Substitutions in a minibinder against a Gallionellaceae spore coat protein U domain-containing protein

Target sequence, possibly one domain of the protein: MKKSLLTASILAAGLAFSGASQAVVVASSTLNVSATVAVDCAVTTTAVNFGSLTATQYSTASGNVSVTCTTGTPYTITLDGGLNSPNTGTRSMKHSVDGVSLAVYALTSDIGLITPWGDSGFASTYPWGGGVADTSNGAAQPHPVYGQASATSPLTNLPSPAGVYSDTVNVTVNY

Starting binder, 71 residues: EKEEVISKEEAIELFKDSPEISFHIKMSYDGYQRYGPKDEERRYYFEIDGQRYAAVFTADGMFLVRLSKLQ

Folding the sequences together gives this model.
Amino acid sequence: MKKSLLTASILAAGLAFSGASQAVVVASSTLNVSATVAVDCAVTTTAVNFGSLTATQYSTASGNVSVTCTTGTPYTITLDGGLNSPNTGTRSMKHSVDGVSLAVYALTSDIGLITPWGDSGFASTYPWGGGVADTSNGAAQPHPVYGQASATSPLTNLPSPAGVYSDTVNVTVNY
Amino acid sequence: EKEEVISKEEAIELFKDSPEISFHIKMSYDGYQRYGPKDEERRYYFEIDGQRYAAVFTADGMFLVRLSKLQ
């Protein structure tokens, strides 16, 4: 009878020690977090302004196409023939007042003015022609546009009448 | 005459100081594409610094050659 009471006391002390050694364990789990970064490109341009033209000399000018894509994105920049092209290889500016007279120009990707900058429907048969390819480093990448123009109509091969001439070329970044 | 096809880098350097020639080549090739006979090659001959060249116009495109005499 007395040994059984001492045994009960020992068991009670054992339970207290067991409770003290099992630090509080709270319920826990993990939360997965994910995202996707899409590939994207942006483009800005500067104008090509030839200034004053003559029919007896060619004028040159330059502009810029600046492309920013997600790092590592390969891309191709294409230029269309503009609004006033008479064919698939010649660009023209149009007289702002008469709306019909033309002055011929070209856009190239090279300082030698020999590699026309076009697309699959414009200047595609020139050597090294079509688009300009690059791969993004994540920063804005400049691509110079070199222009050459004359006050000569591509329709008549005669001097263009005096006035202000303009055209608009669509720039596309293909990625 | 011996013909050697000009690379892109050579063409750019060649025309860097002769933009009138490169423009006239582009205009001549455009005229060939619009009005030229599609079954015939045409050539535009030019000279830079005493060296003779030709732009060769074909149905499939154009290319540039340097011309030298066979010696």
């Amino acid at each position: 009878m007395k040994k059984s009471l001492l045994t009960a006391s020992i068991l009670a002390a054992g339970l207290a020690f067991s409770g003290a050694s099992q630090a509080v364990v709270v319920a826990s789990s993990t939360l997965n977090v994910s995202a996707t970064v899409a590939v994207d490109c942006a483009v800005t341009t500067t104008a090509v302004n030839f200034g004053s033209l003559t029919a007896t000399q060619y004028s040159t000018a330059s502009g810029n196409v600046s492309v920013t894509c997600t790092t590592g994105t390969p891309y191709t920049i294409t230029l269309d023939g503009g609004l006033n092209s008479p064919n698939t290889g010649t660009r023209s500016m149009k007289h702002s007042v008469d709306g019909v007279s033309l002055a011929v120009y070209a856009l190239t990707s090279d300082i030698g003015l020999i590699t026309p900058w076009g697309d699959s429907g414009f200047a595609s048969t020139y050597p090294w022609g079509g688009g300009v390819a690059d791969t993004s480093n994540g920063a804005a990448q400049p691509h110079p546009v070199y222009g050459q123009a004359s006050a000569t109509s591509p329709l008549t091969n005669l001097p263009s009448p005096a006035g202000v001439y303009s055209d608009t070329v669509n720039v596309t970044v293909n990625y | 005459e011996k013909e050697e096809v000009i690379s892109k880098e050579e063409a750019i350097e060649l025309f860097k100081d002769s933009p009138e020639i490169s423009f006239h080549i582009k205009m001549s090739y455009d005229g060939y594409q619009r009005y030229g006979p599609k079954d015939e090659e045409r050539r535009y001959y030019f000279e830079i610094d005493g060296q003779r060249y030709a732009a060769v116009f074909t149905a499939d495109g154009m290319f540039l050659v340097r011309l030298s005499k066979l010696q």

The target site combines strand residues, including Val104, Ala106 and Gln148, with loops bearing Tyr58, Asn87 to Thr90, Asp110 to Pro116 and Thr125 to Trp128. The binder meets it with helix 1, helix 2 and strand 4.

All structures and outcomes here are computed rather than measured. Each mutant is made from the current lead, the best design so far, and its substitutions carry forward only if it outranks that lead.

1. Would F15W strengthen the binder's grip on the target? Prediction: No, it weakens the grip. Phe15, in binder helix 1, rests against target Gly112 and Ile114. With tryptophan the binder has no reliable placement, perhaps because the larger ring crowds this loop.

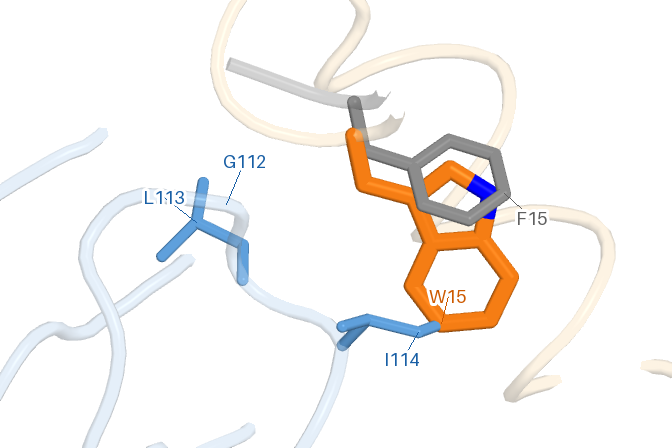
F15W overlaid on the earlier pose, with the old side chain gray, the new one orange, and target Gly112, Leu113 and Ile114 blue. In every panel, a dashed line is a polar contact in that particular model; the discussion ignores those that don't recur across predictions.

2. Does the F15L mutant bind more tightly than the current lead? Prediction: Yes, it binds more tightly and becomes the lead. Leucine keeps the contacts with target Gly112 and Ile114, and binder Ile25 now reaches Ile114 too. A smaller hydrophobic side chain may let the helices settle better, although binder Ser22 and Met62 each lose a hydrogen bond.

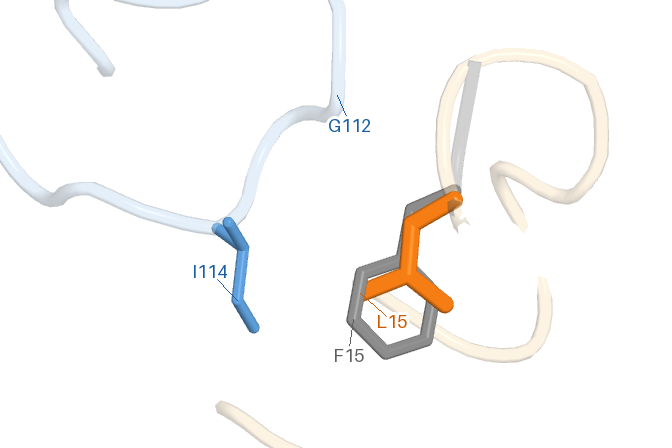
F15L beside target Gly112 and Ile114.

3. Would Q33L/D49N be worth keeping? Prediction: No, binding declines. In binder helix 2, Gln33 hydrogen-bonds to target Thr125, which leucine only grazes. Binder loop position 49 makes no lasting target contact in either form, so the lost bond is the likelier cause, though this pair cannot establish that.

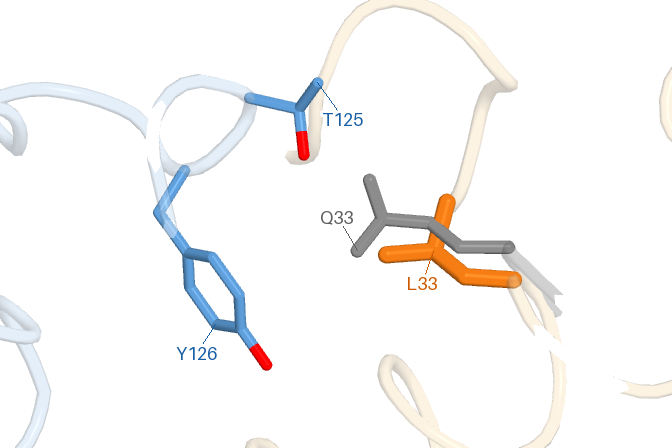
Q33L beside target Thr125 and Tyr126.

4. After K8Q, does the binder hold the target more or less tightly? Prediction: Far less tightly, it seems. Lys8, in binder helix 1, lies against target Trp128, and the mutant yields no dependable complex. Lysine's long, positively charged side chain may suit the aromatic ring in a way glutamine cannot.

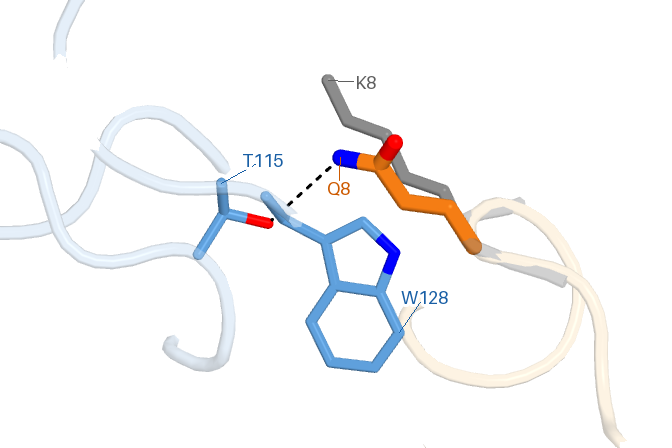
K8Q beside target Thr115 and Trp128.

5. Could Q33L alone boost affinity? Prediction: No, it likely reduces binding. Leucine cannot keep glutamine's hydrogen bond to target Thr125, and binder Tyr29 also loses its bond and packing there. The decline occurs without D49N, suggesting that this spot prefers a polar partner.

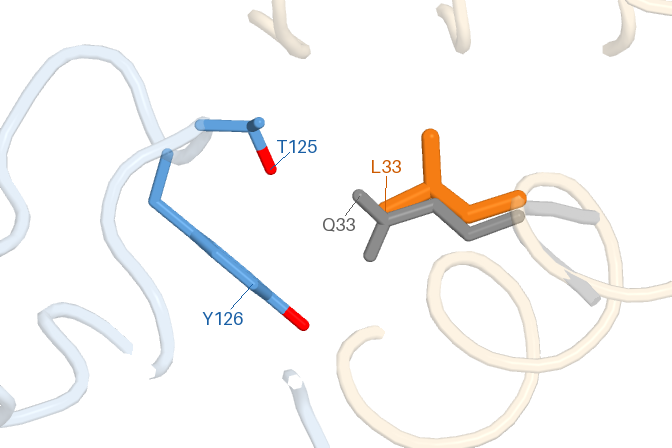
Q33L with target Thr125 and Tyr126.

6. Would K8Q/Q33L strengthen the grip? Prediction: No, it weakens the grip greatly. The pair replaces side chains that meet target Trp128 and Thr125, and the binder's position becomes uncertain. Each substitution is unfavorable alone, and combining them brings no rescue.

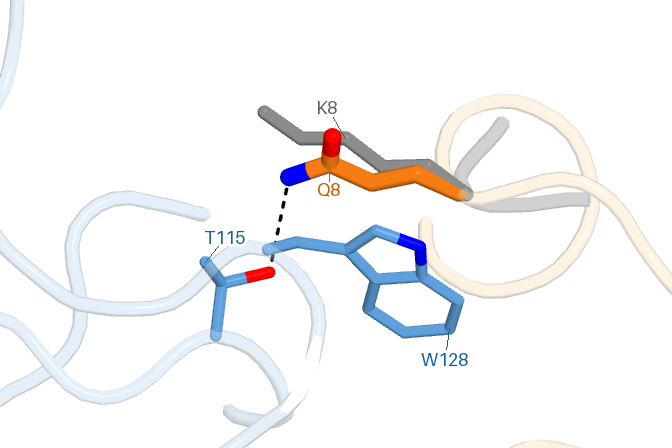
K8Q with target Thr115 and Trp128.

7. Does I12K/R34K bind more tightly than the current lead? Prediction: No, binding is much weaker. Ile12 in binder helix 1 contacts target Asp110, while Arg34 in helix 2 touches target Asn87 and hydrogen-bonds to the backbone of target Pro154. No convincing complex emerges to show what either lysine does, so neither can be singled out.

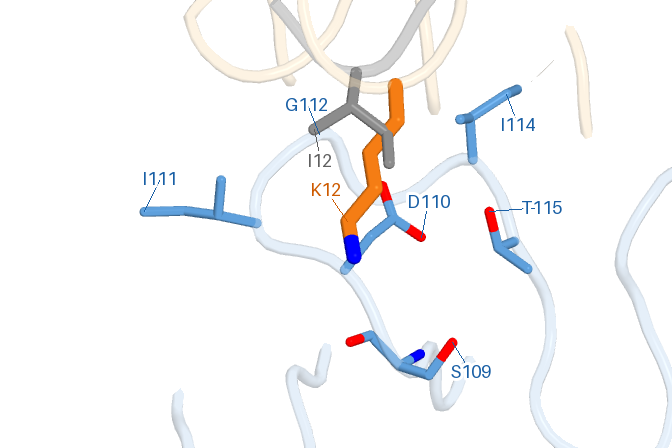
I12K overlaid on the earlier pose, near target Asp110, Ile111 and Ile114.

8. If adopted, would A11W/H24I help binding? Prediction: No, binding declines sharply. Ala11 in binder helix 1 sits against target Trp128, and His24 in helix 2 hydrogen-bonds to target Tyr58. The mutant cannot be placed reliably, which could reflect tryptophan's bulk, the loss of histidine's bond, or both.

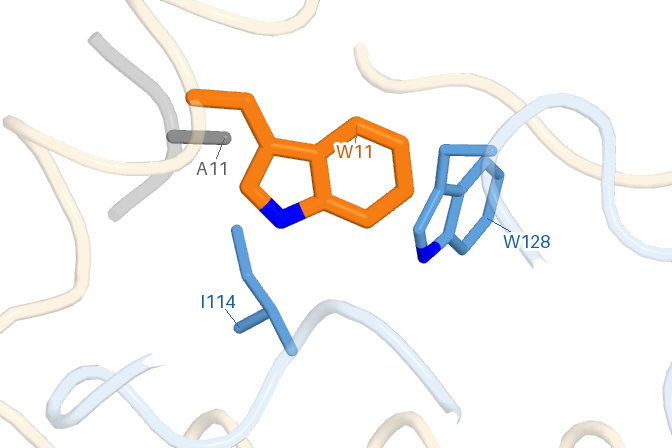
A11W beside target Ile114 and Trp128.

9. After K26Y/M62H, is binding stronger or weaker? Prediction: Much weaker, it seems. Lys26, in binder helix 2, contacts target Ala106 and Tyr126 and hydrogen-bonds to target Leu113, Tyr126 and Gln148. Tyrosine lies against target Pro116 and Tyr126 without those bonds. In strand 4, binder Met62 packs against target Tyr126 and Pro127, whereas histidine only brushes Tyr126. Either change could be responsible.

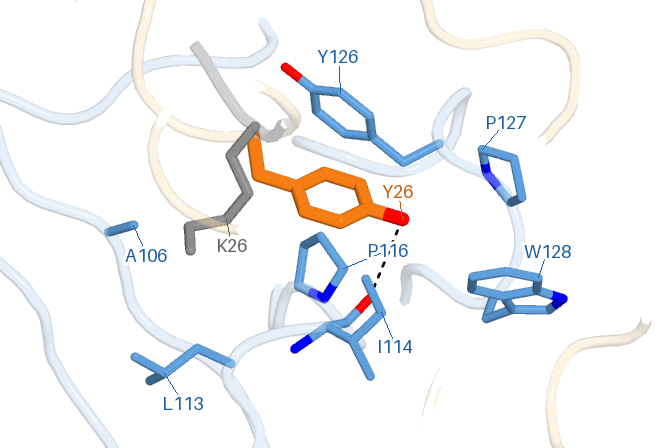
K26Y among target Ala106, Leu113, Pro116 and Tyr126.

10. Could I25R boost affinity? Prediction: No, it likely reduces binding greatly. Ile25, in binder helix 2, makes a hydrophobic contact with target Ile114. Arginine leaves the binding arrangement unresolved, plausibly because a long, charged side chain fits poorly into that nonpolar contact.

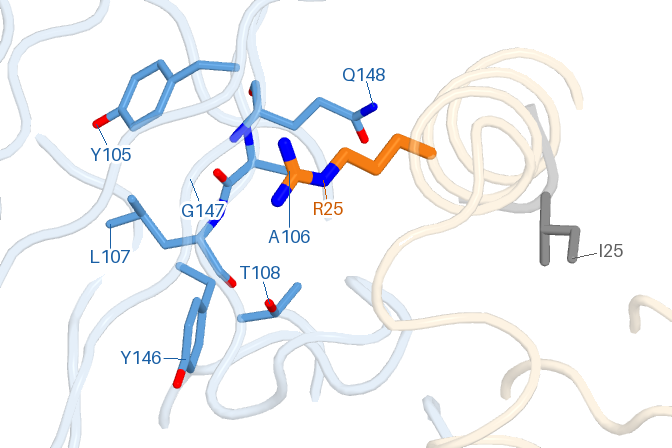
I25R overlaid on the earlier pose, near target Ala106, Thr108 and Gln148.

11. Would I6Y/F23L strengthen the grip? Prediction: No, it weakens the grip severely. Binder loop residue Ile6 only skims target Trp128, but Phe23 in helix 2 nestles against target Tyr58, Val104 and Gln148. Losing that broad ring is a plausible cause, though the mutant has no trustworthy placement and I6Y may contribute.

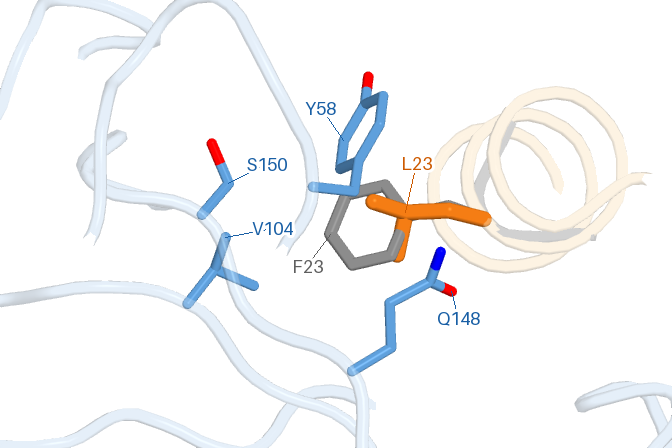
F23L overlaid on the earlier pose, near target Tyr58, Val104 and Gln148.

12. Does E20L bind more tightly than the current lead? Prediction: No, binding is far weaker. Glu20, in binder helix 2, lies against target Tyr58, and leucine gives no dependable complex. Since leucine could also pack against a ring, the contacts do not explain the loss.

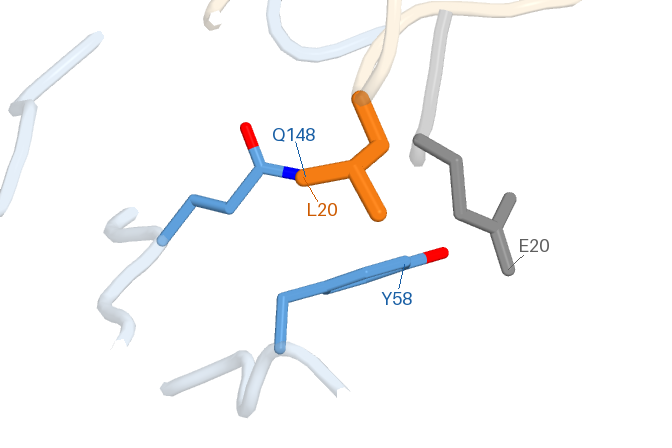
E20L beside target Tyr58 and Gln148.

13. Would K26L be worth keeping? Prediction: Yes, binding improves, and this mutant becomes the lead. Leucine gives up lysine's hydrogen bonds to target Leu113 and Gln148 but packs among target Ile114, Pro116 and Tyr126. Binder Phe23 also gains contact with target Tyr105, Ala106 and Ala149. The largely nonpolar pocket seems to suit a well-fitted aliphatic side chain better than a charged one.

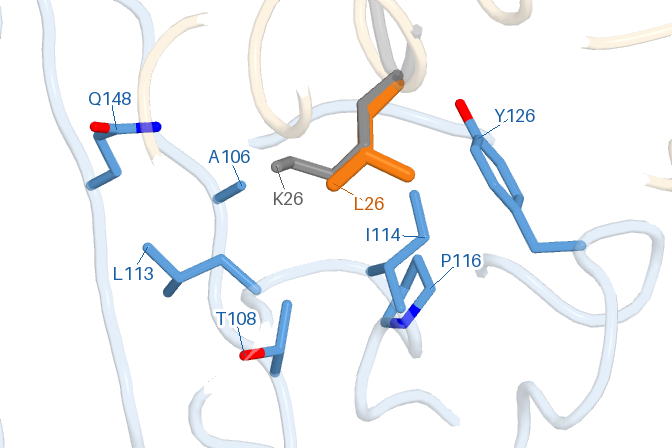
K26L among target Ile114, Pro116, Tyr126 and Gln148.

14. After F23P, does the binder hold on more or less tightly? Prediction: Far less tightly, it seems. Binder Phe23 now spans target Tyr58, Val104 to Ala106 and Gln148 to Ser150. Proline cannot cover that surface and may distort helix 2, which could explain why no reliable complex appears.

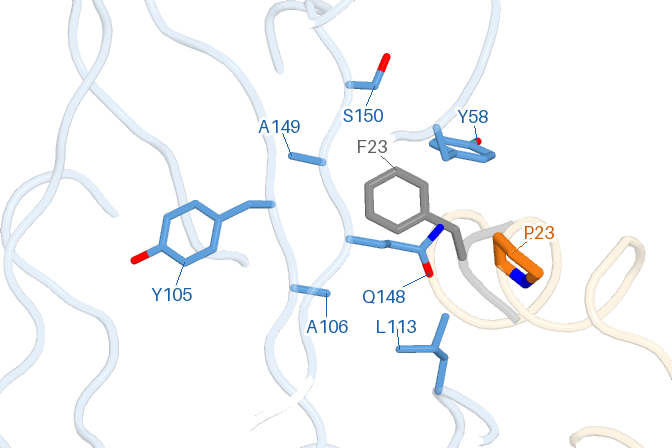
F23P among target Tyr58, Ala106, Gln148 and Ser150.

15. Could M27L/F63W boost affinity? Prediction: Yes, it likely boosts binding, and both substitutions join the lead. Leu27, in binder helix 2, keeps methionine's contacts with target Thr90 and Val104. Trp63, in binder strand 4, just reaches target Pro127, whereas phenylalanine has no steady contact. Binder Asp30 gains packing against target Asn87 and hydrogen bonds to the backbone of target Gly89 and Thr90. Better seating on that loop may explain the gain, but neither substitution can take sole credit.

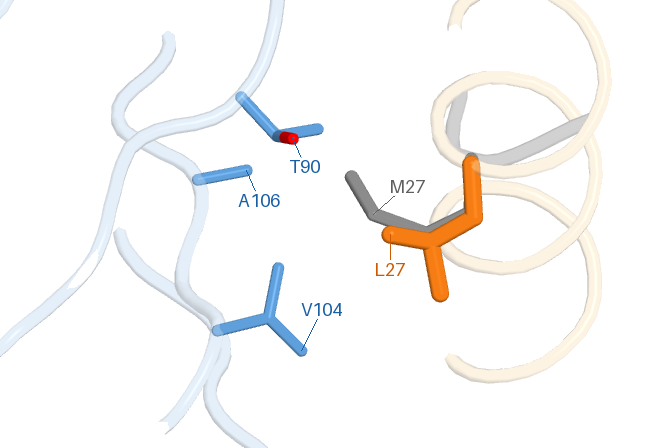
M27L beside target Thr90, Val104 and Ala106.

16. Would L26V strengthen the grip? Prediction: No, it weakens the grip greatly. Valine still meets target Ile114 and Pro116 but no longer packs against target Tyr126, although its backbone hydrogen-bonds to that residue. Binder Leu27 loses target Val104, and binder Asp30 loses its contact with target Asn87 and its bond to Tyr126. Valine may be too short for the pocket, and its branching is less favorable in a helix.

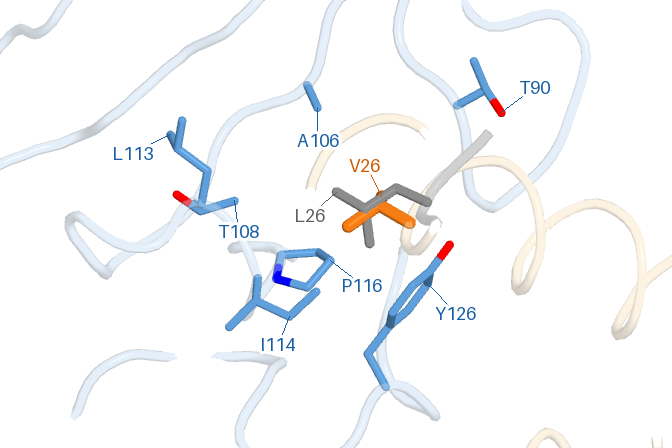
L26V among target Ile114, Pro116 and Tyr126.

17. Does L15H bind more tightly than the current lead? Prediction: No, binding is much weaker. Like leucine, histidine touches target Gly112 and Ile114, and binder Ser22 even gains contacts nearby. However, binder Leu27 and Asp30 lose their packing against target Thr90 and Asn87, respectively. A polar ring may suit this nonpolar patch poorly and shift the binder.

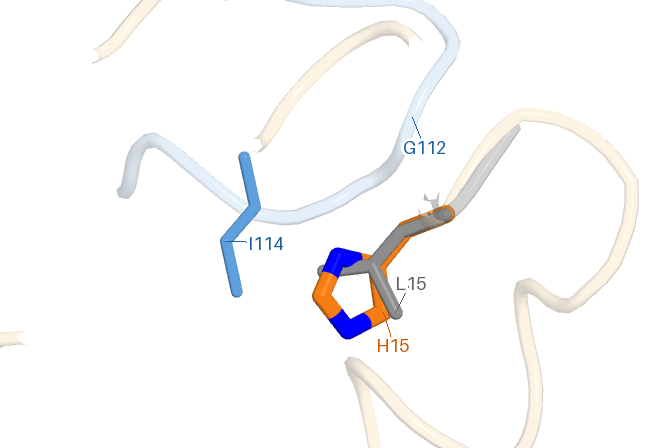
L15H beside target Gly112 and Ile114.

18. If adopted, would I12R/P19T be worth keeping? Prediction: No, binding declines steeply. Binder Ile12 contacts target Asp110, and the backbone of Pro19, early in binder helix 2, hydrogen-bonds to target Gln148. The mutant's placement is uncertain. Arginine may disturb the packing or threonine may alter the start of the helix, but their effects cannot be separated.

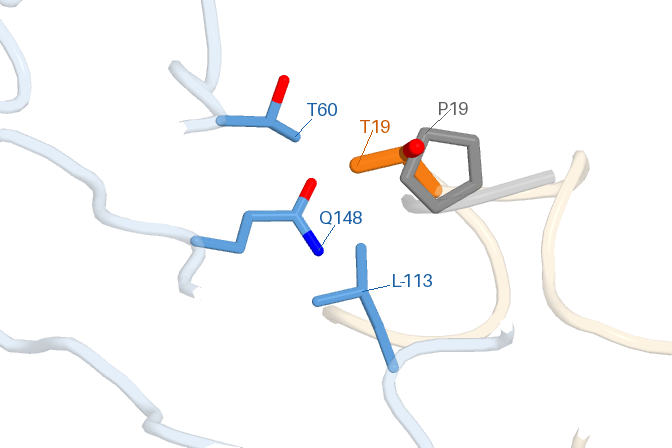
P19T overlaid on the earlier pose, near target Thr60, Leu113 and Gln148.

The best design carries F15L/K26L/M27L/F63W and is predicted to bind far better than the start, with a confidently modelled interface: EKEEVISKEEAIELLKDSPEISFHILLSYDGYQRYGPKDEERRYYFEIDGQRYAAVFTADGMWLVRLSKLQ

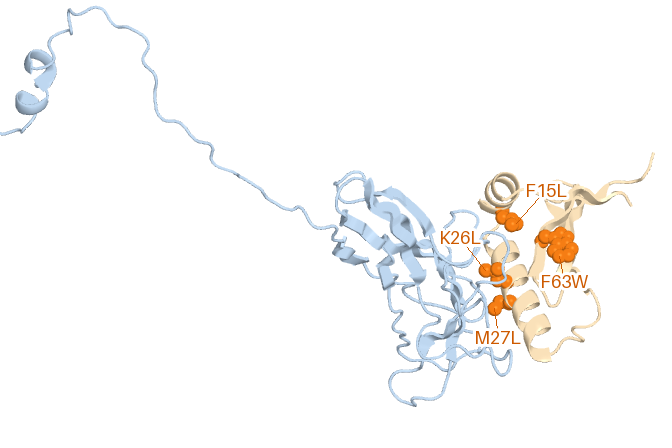
The final complex, with the target pale blue, the binder pale orange and the F15L/K26L/M27L/F63W side chains as orange spheres.

For this target, the predictions favor a hydrophobic core on binder helix 2. Phe23 spreads its ring over the target strands, Ile25 meets target Ile114, Leu26 fits among target Ile114, Pro116 and Tyr126, and Leu27 covers target Thr90 and Val104. On helix 1 they favor Leu15 against target Gly112 and Ile114, and Lys8 against target Trp128. Around this core they favor keeping the binder's polar Glu20 and Gln33, along with the hydrogen bonds of Asp30.

The predictions argue against a bulky or polar ring at binder position 15, lysine or the shorter valine at 26, proline at 23, arginine at 25, glutamine at 8, and leucine at 20 or 33. Binder Ala11, Ile12, Pro19, His24, Arg34 and Met62 also look worth preserving, though that evidence comes only from paired substitutions.